The target is a DUF4268 domain-containing protein from Bacteroidota.

Target sequence: MYTKQEASAVRQKFWTAFGKYMQPVPSITGQKINWINYKTGVKGISFKMNADKNVAFVAIEIALQNEKSQQIFYEVFNNFKKYFNVIVGGNWIWEAKSLLENGTICSRIYLELKPINIFKESDWPLLITFFKTNIIAIDIFWSEYKSAFDTDSIL

Starting binder sequence: MSKKEREKIIKKIEETIDFLDELAEKHEKKLKEYADDEDPEIKKLIIKAYLREFLHMLERLIRYIKKL

A model of the two together, with the target as the first chain:
Amino acid sequence: MYTKQEASAVRQKFWTAFGKYMQPVPSITGQKINWINYKTGVKGISFKMNADKNVAFVAIEIALQNEKSQQIFYEVFNNFKKYFNVIVGGNWIWEAKSLLENGTICSRIYLELKPINIFKESDWPLLITFFKTNIIAIDIFWSEYKSAFDTDSIL
Amino acid sequence: MSKKEREKIIKKIEETIDFLDELAEKHEKKLKEYADDEDPEIKKLIIKAYLREFLHMLERLIRYIKKL
Repeated sequence: MYTKQEASAVRQKFWTAFGKYMQPVPSITGQKINWINYKTGVKGISFKMNADKNVAFVAIEIALQNEKSQQIFYEVFNNFKKYFNVIVGGNWIWEAKSLLENGTICSRIYLELKPINIFKESDWPLLITFFKTNIIAIDIFWSEYKSAFDTDSIL
Repeated sequence: MSKKEREKIIKKIEETIDFLDELAEKHEKKLKEYADDEDPEIKKLIIKAYLREFLHMLERLIRYIKKL
């Protein structure tokens, strides 16, 4: 059993290792990017990677102040779902409304890896592969489909 | 351009038109759903989303043709 401080240190060690692992990997456009703090360039759309003692996930999170606007953005993703499935693959879960741990209601498109334990270093190669594979695939999808979400460029 | 290449282009155009027809129907339904909404920015957002999706599909079609 470990303290809150010990758990935080293990998580930090993992994300530092993952960040170093991803450092030589360019985006699909050849740019050097921060894979852990991915900048989508679209307000309200973020890509998240997280892991705990039982499950890891990669998620596209859509969170706008206006619930109707949030659902409209979710529907844009949903209209391109077949292209998402071809490019990204996997058995992703699509939720128009999802409650996050911080109490925020968002739209989520996510993939889980379970069982996985970030506090078990023997799981780290599988966890790193899971994150790397999926965030690279999302970057490919996003590079092609980001323009569909740039509603400010039209009026 | 070969007969085979022409057939691929026609098929891709037909697929794109089918997608755009479905897309237009979805956005028309969404506009009707919000017809009485007091916030005019919602209807504008629905229209903007349609235009961005439409333009994206045309750009995608052009990229496909350029690769042939």

Every structure and binding outcome here is a prediction from a modeled interface, not a measurement.

## Variant 1: E53Q

E53Q, in the binder's second helix, would impair recognition of the target. True?

Prediction: Not true; recognition improves greatly, and this variant becomes the incumbent, the best design so far.

Glu53 lies against the target's Val76 and Phe80 and hydrogen-bonds to its Asn79. Glutamine keeps all three contacts, reaches Ala148 and adds a hydrogen bond to the Val76 backbone. A neutral amide is probably easier to bury in this greasy patch, and it can donate hydrogen bonds, which a carboxylate cannot.

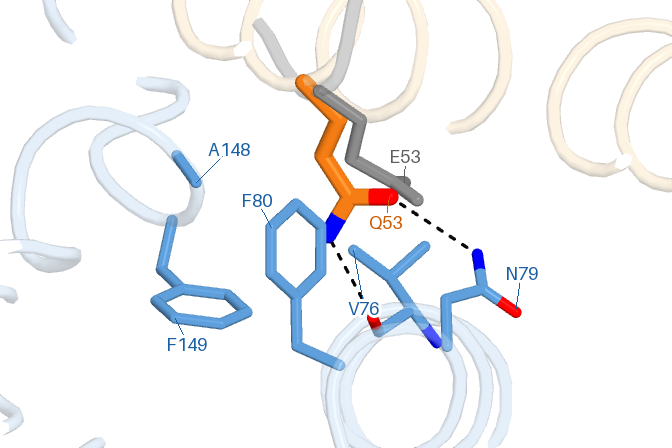
E53Q beside the target's Val76, Asn79 and Phe80, with the old side chain gray, the new one orange and target residues blue. These views use one predicted model apiece and draw its polar contacts as dashes; the discussion ignores those that don't recur across predictions.

## Variant 2: K48A

After K48A in the second helix, is binding up, down or flat?

Prediction: Flat, so the incumbent stays.

Lys48 only grazes the target's Thr151, while alanine rests against Ile154 and Leu155. The lysine's length and charge seem to contribute little.

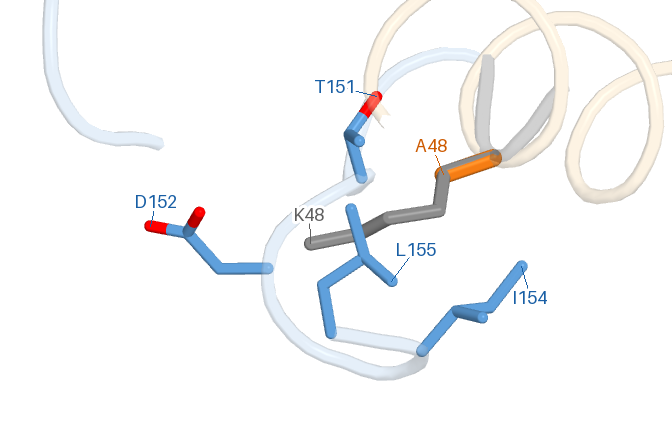
K48A with the target's Thr151, Ile154 and Leu155.

## Variant 3: I42T

True or false: with I42T, the binder no longer binds as well as the incumbent.

Prediction: False; it binds about as well, and Ile42 stays.

Early in the second helix, Ile42 touches the target's Lys68 and Ile72. Threonine gives up Ile72 but hydrogen-bonds to Lys68, apparently an even trade of nonpolar contact for polar.

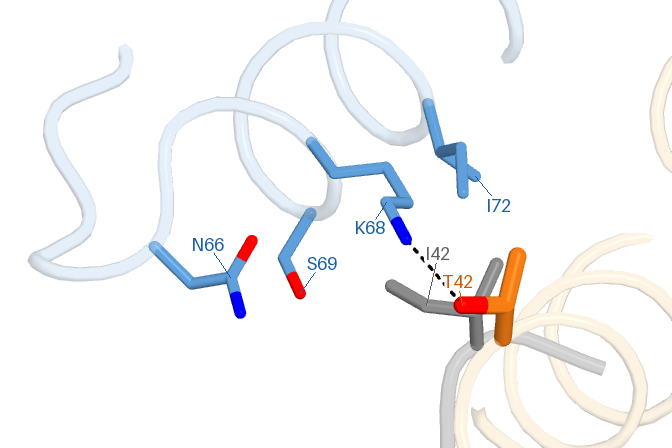
I42T with the target's Lys68 and Ile72.

## Variant 4: I46V

Would I46V disrupt binding?

Prediction: No, binding looks undisturbed. The edit is not kept.

Both side chains meet the target's Ile72 from the second helix. Valine is one carbon smaller, and neither that carbon nor the lost contact between the binder's Ile42 and Ile72 seems to matter much.

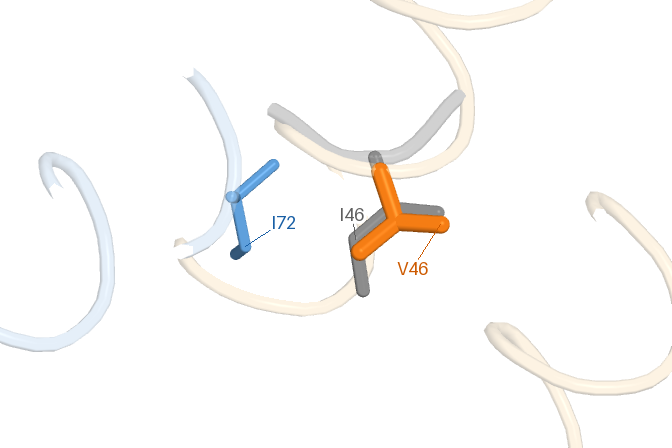
I46V with the target's Ile72.

## Variant 5: A49K

A49K, midway along the second helix, would impair recognition. True?

Prediction: Not true; recognition holds steady, and the incumbent stands.

Ala49 touches only the target's Val76, whereas lysine also reaches Phe73 and Thr151. The cost of placing a charge among mostly nonpolar neighbors may cancel the extra packing.

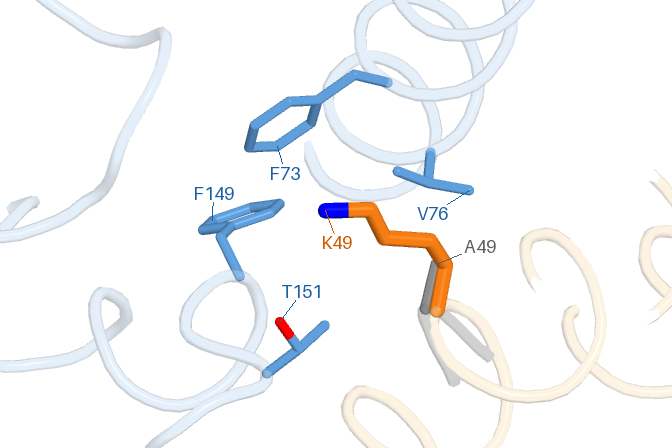
A49K with the target's Phe73, Val76 and Thr151.

## Variant 6: Q53G, H56F, K67M

Up, down or flat: binding after Q53G, H56F and K67M together?

Prediction: Far down. All three edits are dropped.

The model finds no reliable placement for this binder, so its contacts are unknown. In the incumbent, His56 touches the target's Phe80, Tyr145 and Ala148 and hydrogen-bonds to Ser147 and the Glu144 backbone, while the binder's Lys67 has no lasting contact. Glycine erases the Gln53 side chain and tends to loosen helices, making it a plausible suspect, but the three effects cannot be separated.

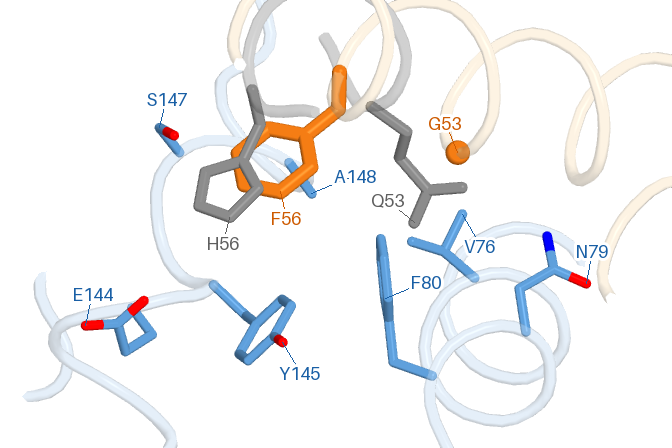
H56F and Q53G with the target's Val76, Asn79, Phe80 and Tyr145.

## Variant 7: Y50E

True or false: with Y50E, the binder falls behind the incumbent.

Prediction: True; it binds far less well, so Tyr50 stays.

From the second helix, Tyr50 covers the target's Val76 and hydrogen-bonds to Asn79. With glutamate, no convincing complex emerges. Replacing a broad ring with a negative charge beside a nonpolar residue is the likely problem.

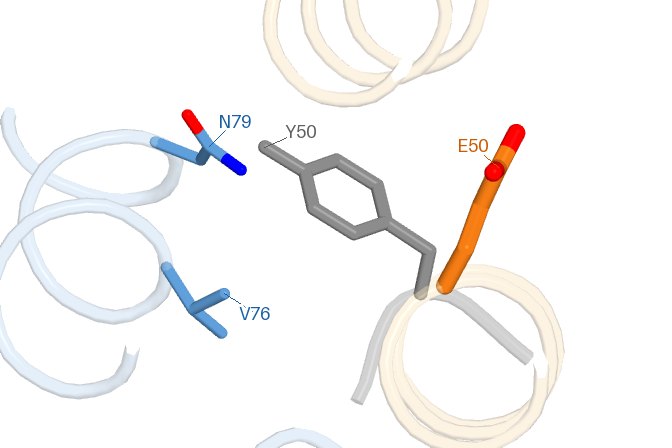
Y50E, laid onto the incumbent's pose, with the target's Val76 and Asn79.

## Variant 8: K26R

Would K26R, in the first helix, disrupt binding?

Prediction: No, binding is much the same, and the incumbent stays.

Lys26 just brushes the target's Asn79; arginine lies against it and forms a hydrogen bond. Meanwhile the binder's Lys30 loses its salt bridge to the target's Glu75, which may offset the gain.

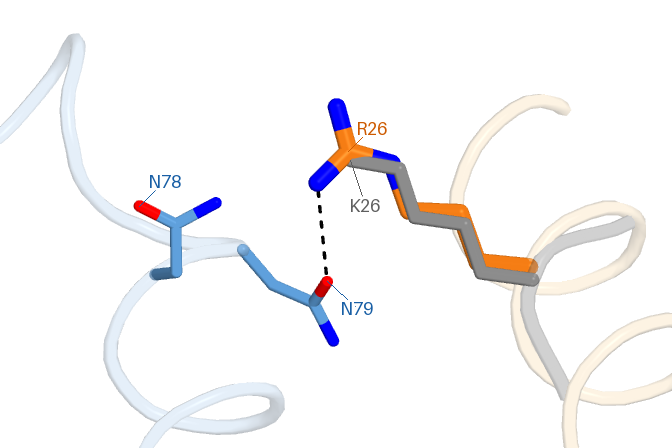
K26R with the target's Asn78 and Asn79.

## Variant 9: L45A

L45A would impair recognition. True?

Prediction: True, recognition is impaired, and the edit is discarded.

Leu45, on the second helix, sits against the target's Ser69 and Ile72. Alanine holds neither contact, suggesting that this position needs a side chain long enough to reach the target's helix.

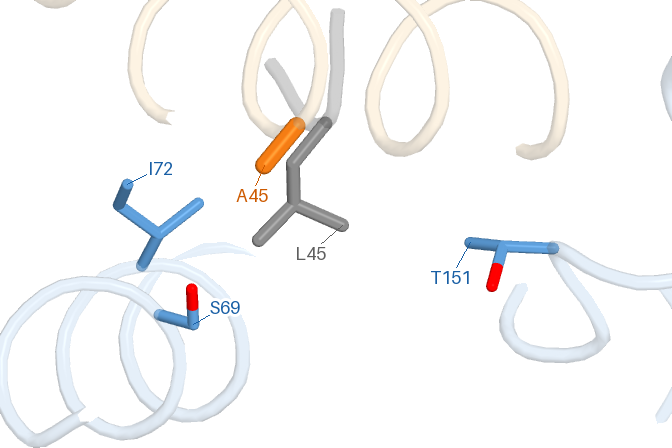
L45A with the target's Ser69, Ile72 and Thr151.

## Variant 10: F19Y

Does binding go up, go down or stay flat after F19Y?

Prediction: It goes far down, so Phe19 stays.

Phe19 reaches from the first helix to the target's Asn79, Phe80 and Tyr83. Tyrosine keeps all three and adds a hydrogen bond to the Asn79 backbone, while the binder's Leu23 loses touch with Asn79. These contacts do not explain so large a drop; perhaps the hydroxyl is awkward to accommodate.

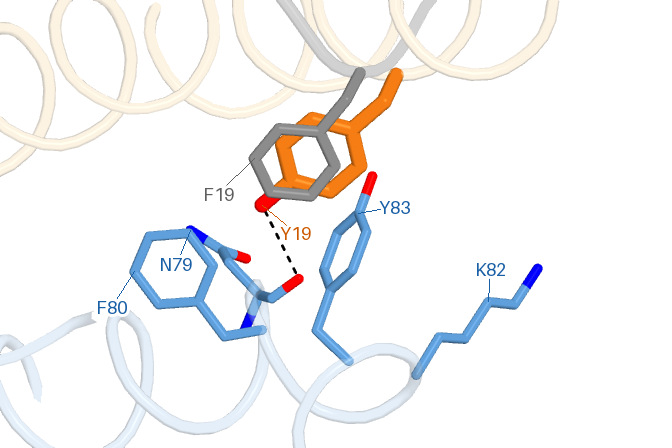
F19Y with the target's Asn79, Phe80 and Tyr83.

## Variant 11: I9T, L45F, H56F

True or false: with I9T, L45F and H56F, the binder no longer matches the incumbent's binding strength.

Prediction: False; it binds better, and all three edits pass into the new incumbent.

The binder's position 9 makes no stable target contact either way. Phe45 keeps the target's Ser69 and Ile72 and adds Phe73. Phe56 gives up histidine's hydrogen bonds and nestles among the target's Phe80, Glu144, Tyr145 and Ala148, a largely nonpolar setting that plausibly suits it. No single edit can take the credit, though H56F alone now seems an unlikely cause of variant 6's result.

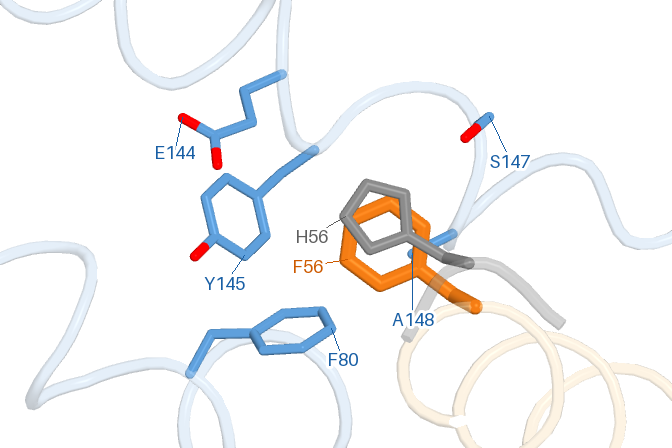
H56F with the target's Phe80, Glu144, Tyr145 and Ala148.

## Variant 12: I46A

Would I46A disrupt binding?

Prediction: No, it enhances binding, and this variant becomes the incumbent.

Alanine touches the target's Ile72 just as isoleucine does, so the contacts offer no explanation. Alanine favors helices and may ease crowding; valine, still branched beside the backbone, brought no such gain in the earlier design.

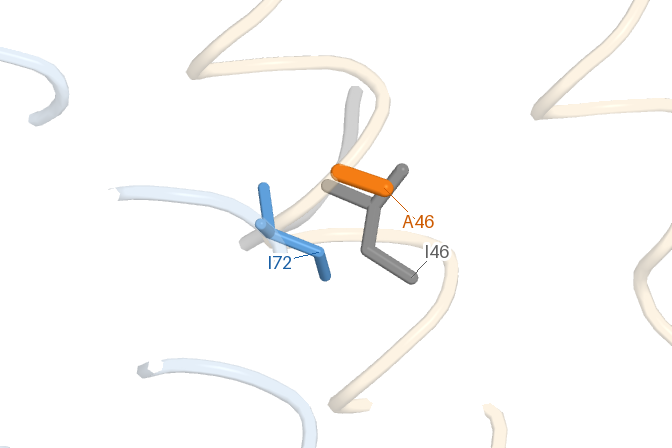
I46A with the target's Ile72.

## Variant 13: A46Y

A46Y would impair recognition. True?

Prediction: True, recognition suffers, and Ala46 remains.

Tyrosine also meets the target's Ile72, but the binder's Tyr50 loses that residue, and its Leu23 and Lys30 lose the target's Asn79 and Glu75. The ring may be too bulky, nudging neighbors out of place.

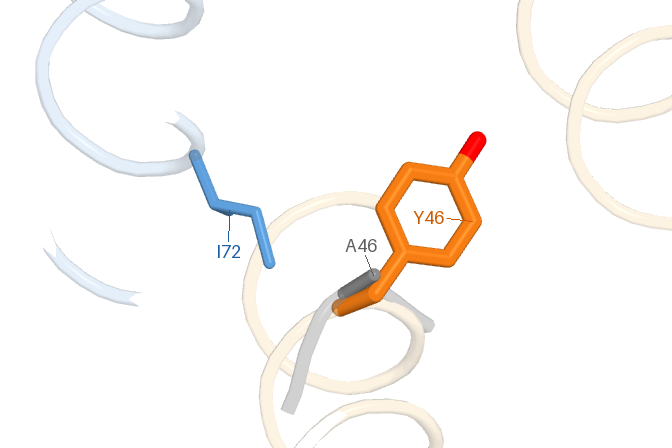
A46Y with the target's Ile72.

## Variant 14: F45L

Up, down or flat: binding after F45L?

Prediction: Flat. The incumbent keeps Phe45.

The restored leucine holds the target's Ser69 and Ile72 and exchanges Phe73 for Thr151. Either large nonpolar side chain seems to serve, hinting that variant 11 owes its gain mainly to its other edits.

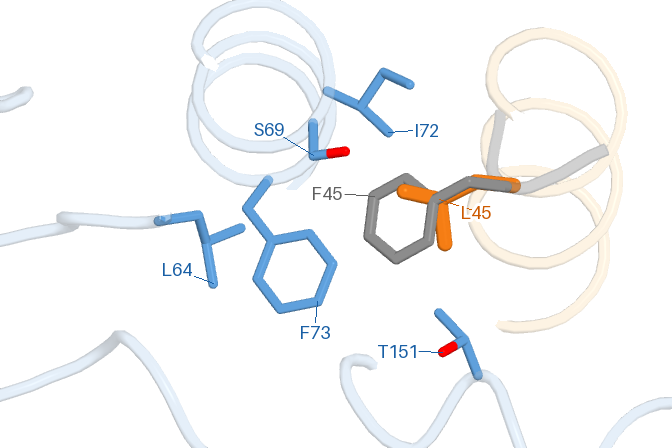
F45L with the target's Ser69, Ile72, Phe73 and Thr151.

## Variant 15: F19M

True or false: with F19M, the binder binds less well than the incumbent.

Prediction: False; it does about as well, and the incumbent is unchanged.

Phe19 now touches the target's Asn79, Phe80, Lys82 and Tyr83; methionine keeps only Asn79 and Tyr83. Given tyrosine's result, nonpolar character may matter more here than a ring.

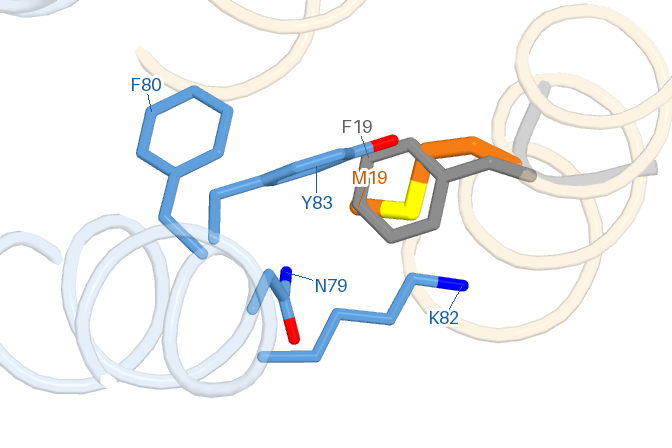
F19M with the target's Asn79, Phe80, Lys82 and Tyr83.

## Variant 16: I42L, K48L, M57F

Would I42L, K48L and M57F, all in the second helix, disrupt binding?

Prediction: Yes, severely. None is carried forward.

Leu42 keeps the target's Lys68 and trades Asn66 for Ser69 and Ile72. Leu48 only skims Ile154, which lysine rests against. Phe57, like methionine, meets Phe80 and Tyr83, but the binder's Phe19 loses Phe80, and its Glu38 and Leu51 lose Lys68 and Ile154. The stiffer ring could be crowding Phe19, although no edit is isolated here.

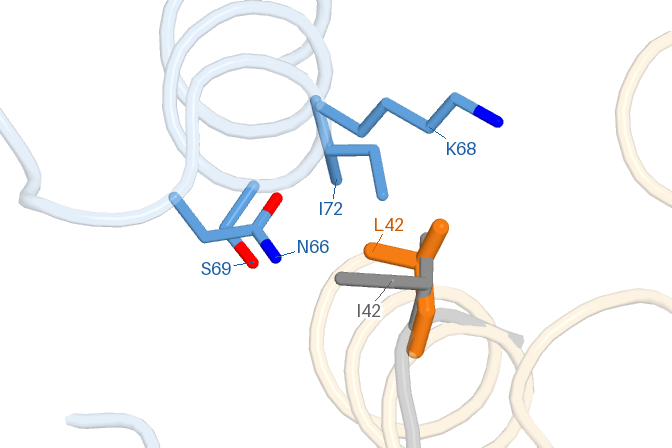
I42L with the target's Asn66, Lys68, Ser69 and Ile72.

## The final design

The overall best is variant 12, carrying I9T, L45F, I46A, E53Q and H56F. It has a confidently modeled interface and is predicted to bind far better than the starting design.

Final sequence: MSKKEREKTIKKIEETIDFLDELAEKHEKKLKEYADDEDPEIKKFAIKAYLRQFLFMLERLIRYIKKL

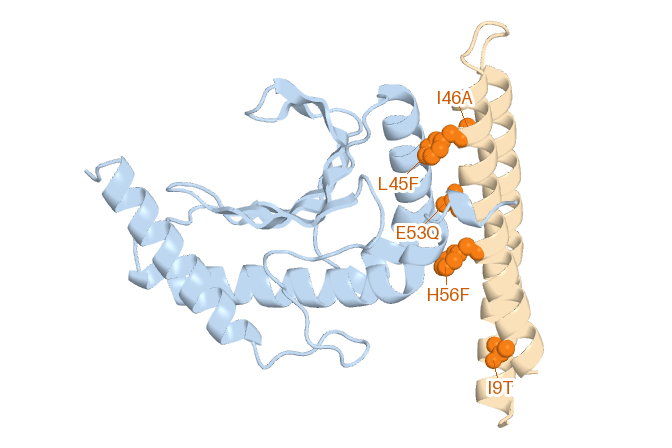
The final complex, with the target pale blue, the binder pale orange and side chains that differ from the start as orange spheres.

## What this target wants

The predictions favor a mostly nonpolar binder face along the target's Ile72, Val76, Phe80 and Tyr83, with a neutral glutamine at binder position 53 hydrogen-bonding to Asn79 and the Val76 backbone. Around it, they favor leucine or phenylalanine at 45, a small alanine at 46, tyrosine at 50, and phenylalanine or methionine at 19. Phe56 and Met57 complete the packing around the target's Phe80, though neither position was changed alone.

At the edges, the binder's Glu38 and Arg60 form modeled salt bridges with the target's Lys68 and Glu144. Single edits at binder positions 26, 42, 48 and 49 make little predicted difference.

The predictions argue against glutamate at 50 or 53, alanine at 45, and tyrosine at 19 or 46, and against assuming that an extra hydrogen bond or more bulk will help.